The target is an Inhibitor I9 domain-containing protein from Saccharomycetales.

Target sequence: MAGKSFIVTLKESAPDAQVAQFKRSINELGGAITHEFSLIKGYTVKLPEELHINKLKEGFNPIIANVEEDKEVHTQN

Starting antibody Fv, numbered sequentially along each chain: VH: QITLKESGPTLVKPTQTLTLTCTFSGFSLVTPLLAISWIRQPPGKALEWLASINGEDDKSYNPSLKSRLTVTKDTSKNQVVLTMTNMDPVDTATYYCARELFNILDYWGQGTLVTVSS VL: DIQMTQSPSSLSTSVGDRVTITCRASQDVSNELAWYQQKPGKAPKLLIYDAAILRSGVASRFSGSGSGTDFTFTISSLQPEDVATYFCQQDYSRPFTFGQGTKLEIK

Modelled complex:
Amino acid sequence: MAGKSFIVTLKESAPDAQVAQFKRSINELGGAITHEFSLIKGYTVKLPEELHINKLKEGFNPIIANVEEDKEVHTQN
Amino acid sequence: QITLKESGPTLVKPTQTLTLTCTFSGFSLVTPLLAISWIRQPPGKALEWLASINGEDDKSYNPSLKSRLTVTKDTSKNQVVLTMTNMDPVDTATYYCARELFNILDYWGQGTLVTVSS
Amino acid sequence: DIQMTQSPSSLSTSVGDRVTITCRASQDVSNELAWYQQKPGKAPKLLIYDAAILRSGVASRFSGSGSGTDFTFTISSLQPEDVATYFCQQDYSRPFTFGQGTKLEIK
Repeated sequence: MAGKSFIVTLKESAPDAQVAQFKRSINELGGAITHEFSLIKGYTVKLPEELHINKLKEGFNPIIANVEEDKEVHTQN
Repeated sequence: QITLKESGPTLVKPTQTLTLTCTFSGFSLVTPLLAISWIRQPPGKALEWLASINGEDDKSYNPSLKSRLTVTKDTSKNQVVLTMTNMDPVDTATYYCARELFNILDYWGQGTLVTVSS
Repeated sequence: DIQMTQSPSSLSTSVGDRVTITCRASQDVSNELAWYQQKPGKAPKLLIYDAAILRSGVASRFSGSGSGTDFTFTISSLQPEDVATYFCQQDYSRPFTFGQGTKLEIK
């Protein structure tokens, strides 16, 4: 079962504590943050399955601005 | 790789206490986003949810069994322990641990059959 | 507790047939409904979550629909490897509760 990569952009208004909780949650559920963007609150995350990002979107809905699948990671790795 | 495995006795006598351990790997149980649930299935019957414990040590129990159940965790060992008191033959079942992510049971152990017999 | 009533309890049909299994909740569970496949001696396998979302890696012939109290699970074209028992489960509120299952066989 291959992992999936996503680009997650958080709202500029997201409180630092909730951003930190989001980042910890990626690692806790068995994923990893593979890139952190310097100009926005954005992260490339690798997760075991697509359902994980779907449930993270539900749990962190108030602070998430956008989520996109990162297809290039699947073909390069 | 995310895995869970149940361990404990396979035969228990009536009135005894059952202790089962769920050992997991590939994730950590630290925040409330994740939990470990215990579920059982009597032979040929429906699954029954028993208890759960999350990364912040919040616990919940099936109300019909709450007086007999205790769930605890040892984060340093990646283990969750279920204790069920006063076992009876009707408690014969396969016992599973499973990971919850926002209430979705996404990974299950293989299960362990526990037989309660004189 | 929210009771989950599943229908039919068993079903015997042919390869290629469309299979429909229904699940009714005793109270509104929104879209918080999952479907599982279980083969003898194995743990349940989650196929569908949130009523209609297919888990990655699950065959596209499986689908789910519904919300509130009435839910449907469909296999569009039955395959030999689909012989199993299928369960619905609500995850709207604790205790989580399961349907009694539908045993699916091929004639």

All structures and changes in binding here are computed predictions, with no measurement to confirm them.

## Mutant 1: heavy-chain F27->I + light-chain R55->M

In the starting design, our first baseline, heavy-chain F27 rests against target L29. Light-chain R55 forms a salt bridge with target E49 and touches L51.

The pair is predicted to weaken binding sharply, and no reliable complex emerges. Uncharged methionine cannot keep the salt bridge, a plausible cost, though losing the aromatic ring could also contribute.

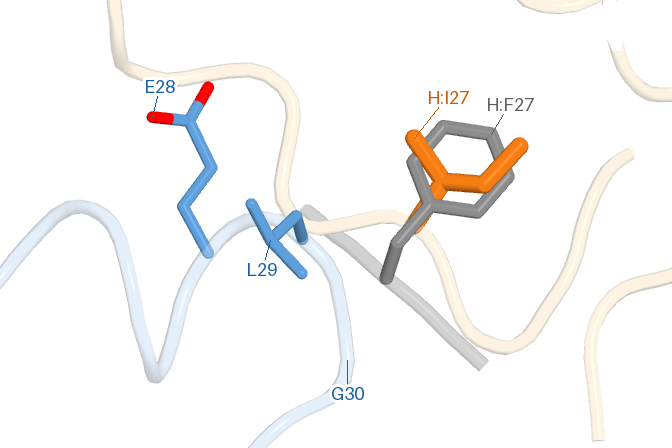
Heavy-chain F27->I overlaid on the baseline pose near target E28, L29 and G30, with the old side chain gray, the new one orange and the target blue. Each close-up shows one of several predicted models, with close polar atoms joined by dashes; some don't hold up in repeat predictions, and the text doesn't count them.

## Mutant 2: heavy-chain L101->V + I104->E

Both edits fall in CDR-H3, where L101 touches target L29, H52 and K55, and I104 leans on K55.

This mutant is predicted to bind more tightly and becomes the baseline. V101 keeps L29 and K55, while E104 touches target L51 and forms a salt bridge with K55. Heavy-chain T31 and P32 gain contacts as F27, S28 and R99 lose some. Pairing an acid with the lysine probably helps, although the two edits share the credit.

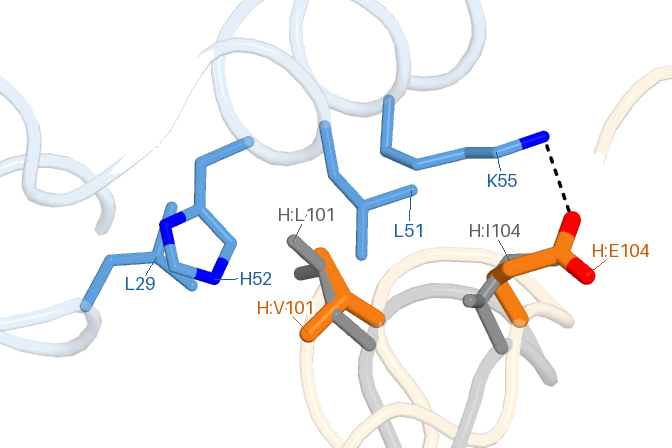
Heavy-chain L101->V + I104->E among target L29, L51, H52 and K55.

## Mutant 3: heavy-chain V101->L

Leucine returns in place of the valine that touches target L29 and K55, with heavy-chain E104 retained.

The calculation strongly disfavors the edit and yields no dependable structure, so contacts cannot explain the loss. Leucine fits in the starting design, which suggests that its effect depends on the surrounding residues.

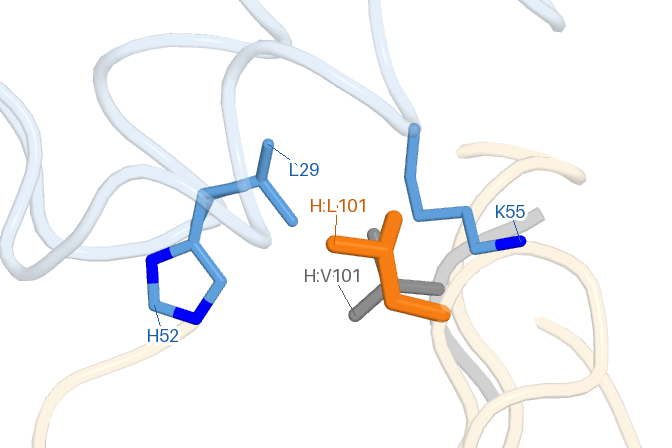
Heavy-chain V101->L beside target L29, H52 and K55.

## Mutant 4: light-chain E32->K

E32, in CDR-L1, sits close to another negative charge, target E58.

Reversing its charge is predicted to strengthen binding, and the edit joins the baseline. K32 forms a salt bridge with E58, though it also lies near the positive target K55, and heavy-chain L33 loses touch with target S25. Turning repulsion into attraction at E58 apparently outweighs those costs.

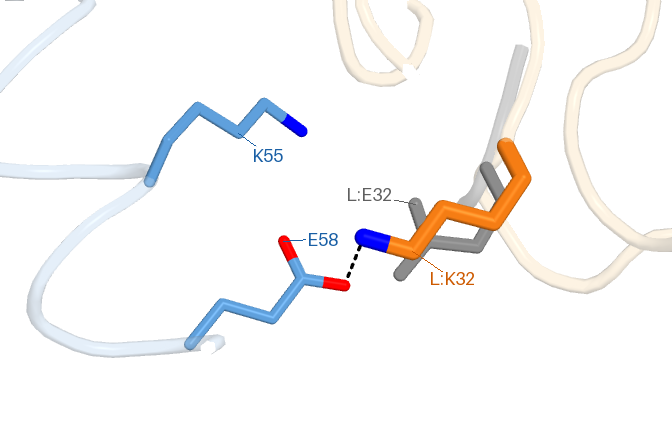
Light-chain E32->K with target K55 and E58.

## Mutant 5: heavy-chain S28->P + L34->Q

In CDR-H1, S28 only grazes target E28, while L34 lies against E28 and L29.

Together the edits are predicted to be very damaging, and the antibody cannot be placed with confidence. Polar glutamine may be a poor substitute for leucine beside L29, and proline restricts the backbone. This mutant alone cannot separate the two effects.

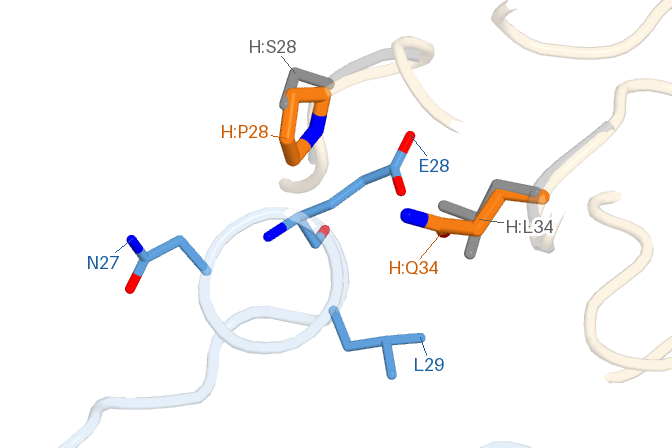
Heavy-chain S28->P + L34->Q overlaid on the baseline pose, near target N27, E28 and L29.

## Mutant 6: heavy-chain L33->V + V101->L

In the current baseline, L33 of CDR-H1 touches target L29 and L56, and V101 touches L29 and K55.

Predicted binding is about unchanged, so the baseline stays. V33 meets target S25 and F60, L101 adds H52, and heavy-chain F27, S28 and R99 recover their starting contacts. The leucine that was so costly in mutant 3 is tolerated here, perhaps because a smaller residue at 33 lets the two loops settle differently around L29.

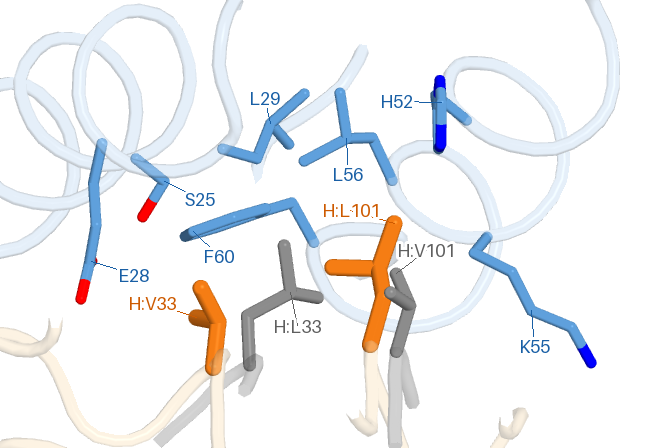
Heavy-chain L33->V + V101->L amid target S25, L29, H52, K55, L56 and F60.

## Mutant 7: heavy-chain S28->P + L33->T

Proline again replaces the serine that skims target E28, and threonine replaces the leucine lying against target L29 and L56.

The combination is predicted to boost binding and is carried forward. P28 rests on E28, T33 touches and hydrogen-bonds to target S25, and heavy-chain F102 trades contact with target E58 for L56 and F60. A small polar residue at 33 may both suit S25 and leave the hydrophobic patch to F102. With proline accepted here, L34->Q becomes the likelier culprit in mutant 5.

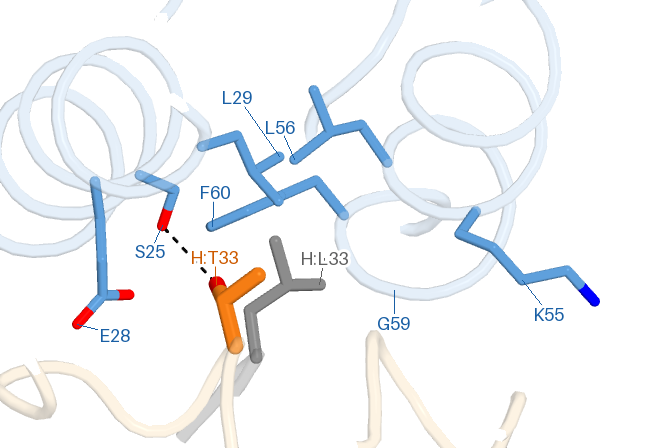
Heavy-chain L33->T with target S25, L29, L56 and F60 among the surrounding residues.

## Mutant 8: heavy-chain P28->S + T31->V

P28 touches target E28. T31, further along CDR-H1, lies against target R24 and E28 and hydrogen-bonds to E28 through both backbone and side chain.

The mutant is predicted to bind far more weakly. S28 still touches E28, and V31 keeps the packing and backbone bond while adding target S25. Valine is close to threonine in shape but lacks its hydroxyl, so the missing side-chain bond is the leading suspect.

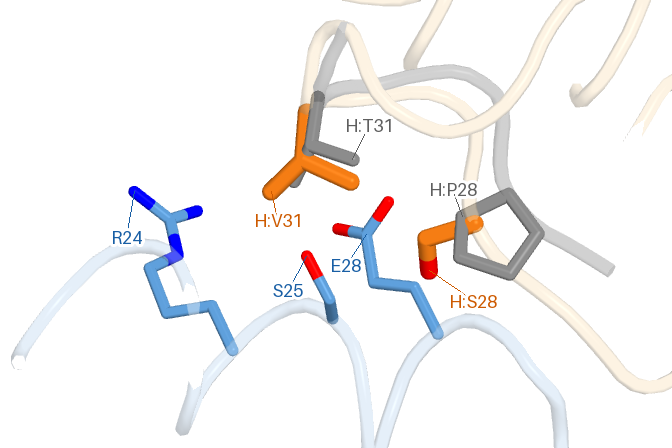
Heavy-chain P28->S + T31->V alongside target R24, S25 and E28.

## Mutant 9: light-chain Y49->N + D50->R

Framework residue Y49 lies across target L51 and K55 and hydrogen-bonds to N54. Its CDR-L2 neighbor D50 forms a salt bridge with K55 but sits near the like-charged target E58.

The edits are predicted to diminish binding greatly, leaving no trustworthy pose. Arginine might attract E58, but it would give up the bridge and repel K55, while asparagine lacks tyrosine's broad ring. Either change could be responsible.

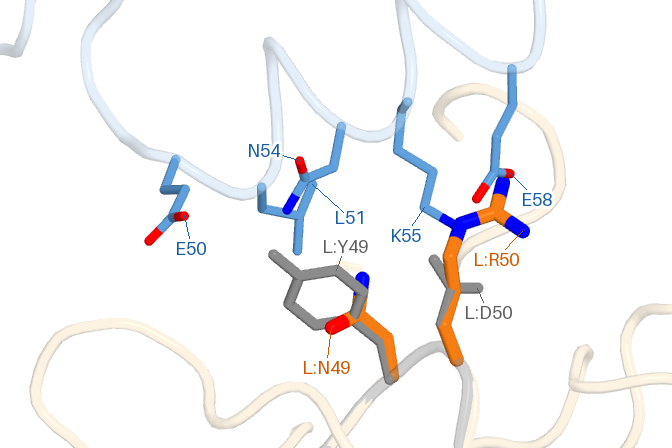
Light-chain Y49->N + D50->R overlaid on the baseline pose, with target L51, N54, K55 and E58.

## Mutant 10: heavy-chain R99->T + light-chain D50->Y

Heavy-chain R99, in CDR-H3, only brushes target L29 and H52. Light-chain D50 pairs with target K55.

This pair is heavily disfavored by the calculation, which finds no convincing bound arrangement. As in mutant 9, an acid is removed from beside K55. That hints that D50 matters, although neither mutant changes it alone.

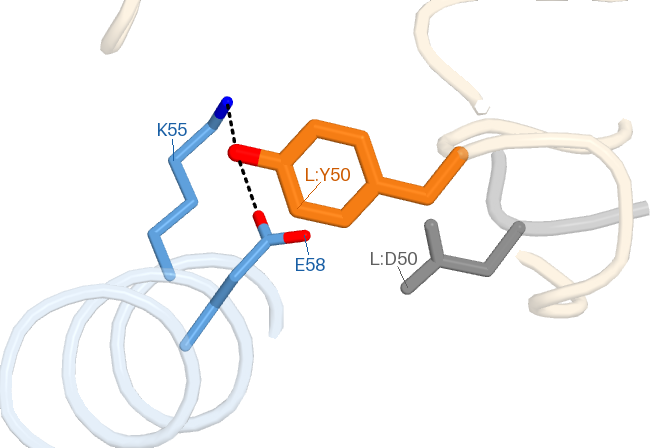
Light-chain D50->Y near target K55 and E58.

## Mutant 11: heavy-chain T31->V

The threonine that touches target R24 and hydrogen-bonds to E28 now changes on its own, with heavy-chain P28 left in place.

The single edit is predicted to weaken binding severely. V31 touches target R24, S25 and E28 and retains the backbone bond, but the side-chain bond is gone. This is enough to account for mutant 8, and it suggests that extra packing cannot replace a hydroxyl bonded to E28.

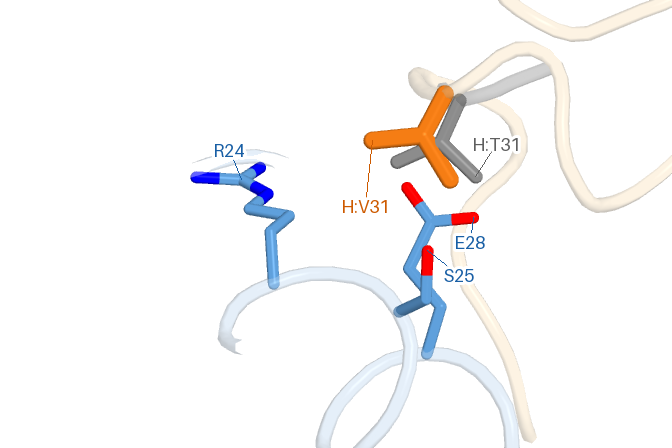
Heavy-chain T31->V facing target R24, S25 and E28.

## Mutant 12: heavy-chain P28->S

This is the other half of mutant 8, returning the proline that rests on target E28 to serine.

The edit is predicted to be tolerated, with no clear gain or loss, and the baseline keeps proline. S28 makes a backbone-to-backbone hydrogen bond with E28, and heavy-chain F27 and R99 engage target L29 as V101 releases it. These arrangements seem comparable, which points to L33->T as the source of the gain in mutant 7.

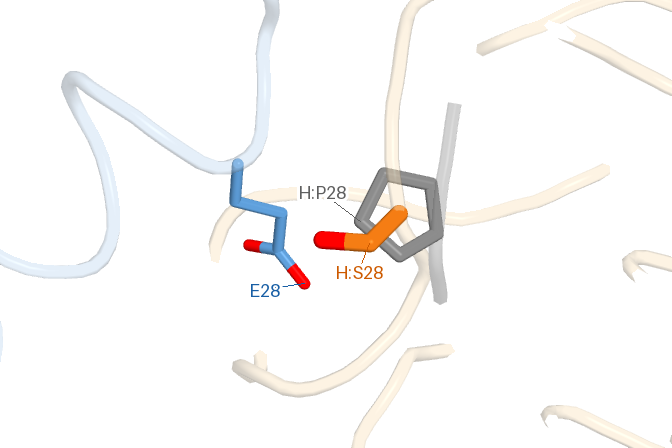
Heavy-chain P28->S next to target E28.

## Mutant 13: heavy-chain P28->S + N103->K

The same edit beside target E28 is combined with one at N103, a CDR-H3 residue with no lasting target contact.

The calculation rates this mutant about level with the baseline, which is kept. S28 again bonds to the backbone of E28, and K103 finds no steady partner. The added charge probably matters little because it does not engage the target.

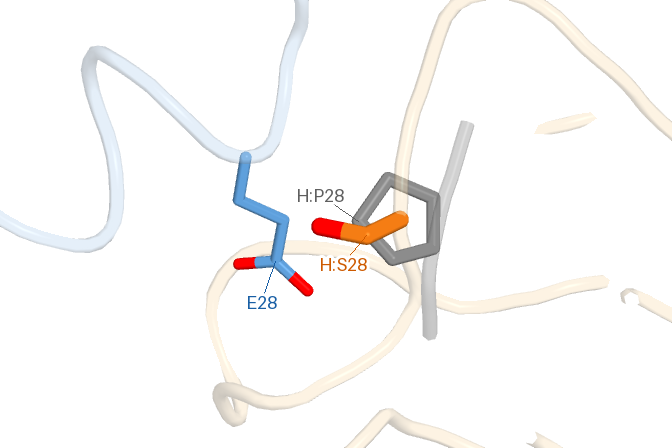
Heavy-chain P28->S in this double mutant, shown with target E28.

## Mutant 14: heavy-chain F102->K + E104->D

F102 nestles against target K55, L56, G59 and F60, while E104 touches K55 and forms a salt bridge with it.

Much weaker binding is predicted, with no reliable structure to inspect. Lysine would put a charge on a largely hydrophobic patch beside the positive K55, and the shorter aspartate may reach K55 less well. Their separate costs are unknown.

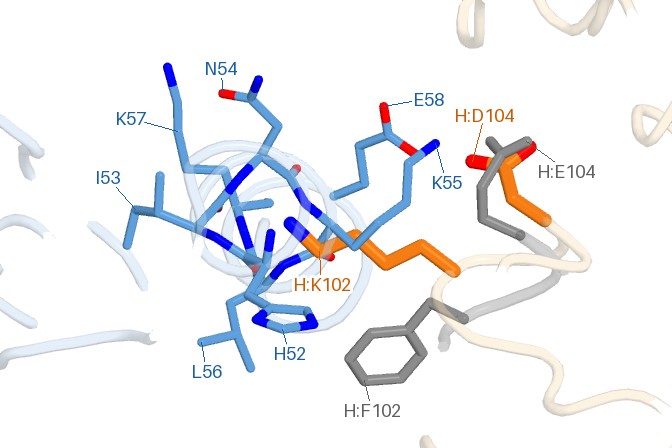
Heavy-chain F102->K + E104->D overlaid on the baseline pose, along target H52 through E58.

## Mutant 15: light-chain Y49->V

This edit replaces only the tyrosine that covers target L51 and K55 and hydrogen-bonds to N54.

It is predicted to be highly damaging, and the modelled complex becomes uncertain. Valine is hydrophobic but short and has no hydroxyl, so it probably cannot reproduce either role. Losing this tyrosine could also explain much of mutant 9.

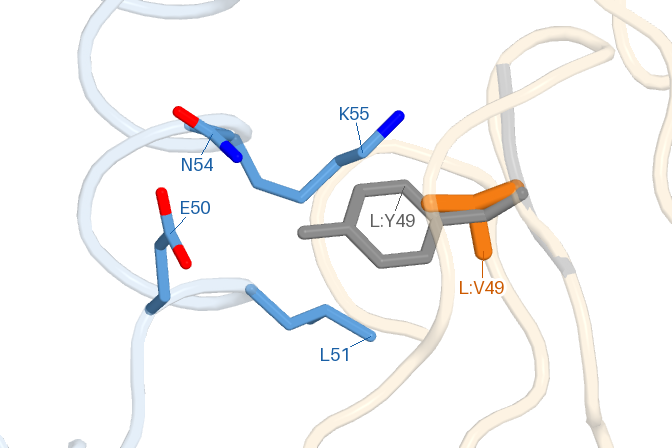
Light-chain Y49->V overlaid on the baseline pose, by target E50, L51, N54 and K55.

## Mutant 16: heavy-chain V30->H + T31->H

Both CDR-H1 residues touch target E28 and bond to it through their backbones. T31 adds its side-chain bond and a contact with target R24.

The calculation disfavors the histidines by a wide margin. The backbone bonds survive, but position 30 loses its packing against E28, position 31 loses its side-chain bond, and heavy-chain P32 leaves target Q21. The result fits a need for threonine's hydroxyl, though H30 may share the blame.

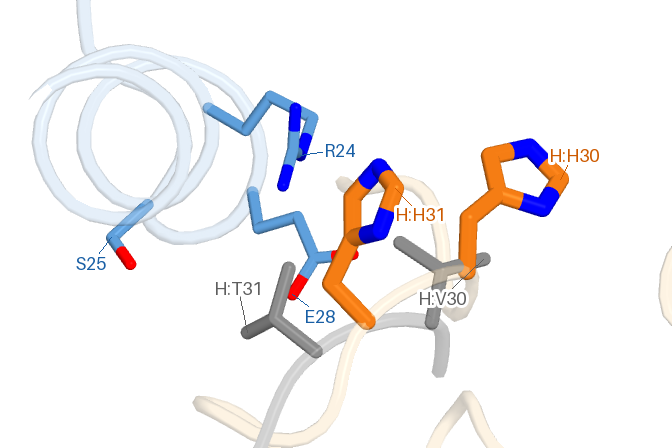
Heavy-chain V30->H + T31->H against target R24, S25 and E28.

## What this target wants from a binder

The best design of the series is mutant 7, predicted to bind far more tightly than the start. It carries heavy-chain S28->P + L33->T + L101->V + I104->E and light-chain E32->K.

Final sequence: VH: QITLKESGPTLVKPTQTLTLTCTFSGFPLVTPTLAISWIRQPPGKALEWLASINGEDDKSYNPSLKSRLTVTKDTSKNQVVLTMTNMDPVDTATYYCAREVFNELDYWGQGTLVTVSS VL: DIQMTQSPSSLSTSVGDRVTITCRASQDVSNKLAWYQQKPGKAPKLLIYDAAILRSGVASRFSGSGSGTDFTFTISSLQPEDVATYFCQQDYSRPFTFGQGTKLEIK

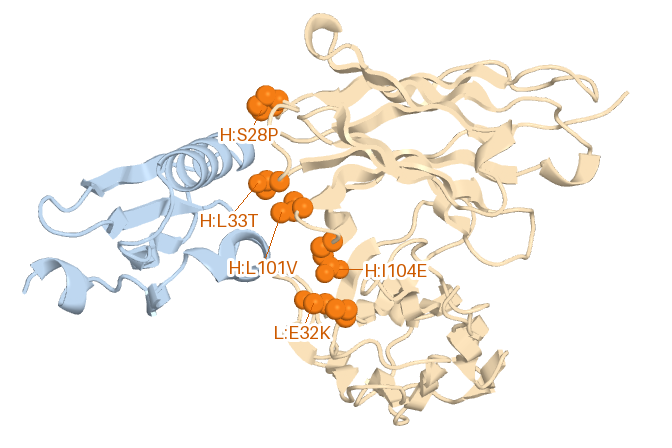
The whole final complex, with the target pale blue, the binder pale orange and side chains that differ from the start as orange spheres.

Along the target helix bearing S25 and E28, the predictions favor small hydrogen-bonding side chains: threonine at heavy-chain 31 for E28, and threonine at heavy-chain 33 for S25. Leucine is the safer choice at heavy-chain 34.

Along the helix running from target L51 to F60, they favor aromatic packing and matched charges. Light-chain Y49 and heavy-chain F102 supply the rings, with the more direct evidence for Y49. Acids at heavy-chain 104 and light-chain 50 pair with target K55, while light-chain K32 pairs with target E58. Just before this helix, target E49 meets light-chain R55. Of these charges, only K32 is tested by a single edit.

There is some freedom in the heavy chain: position 28 accepts serine or proline, and 103 tolerates lysine. Valine is the safer residue at 101, where leucine's effect depends on its neighbors. The predictions argue against removing the hydroxyl of heavy-chain T31 or shrinking light-chain Y49. Less directly, they warn against breaking the salt bridges or putting polar side chains in place of heavy-chain L34 and F102.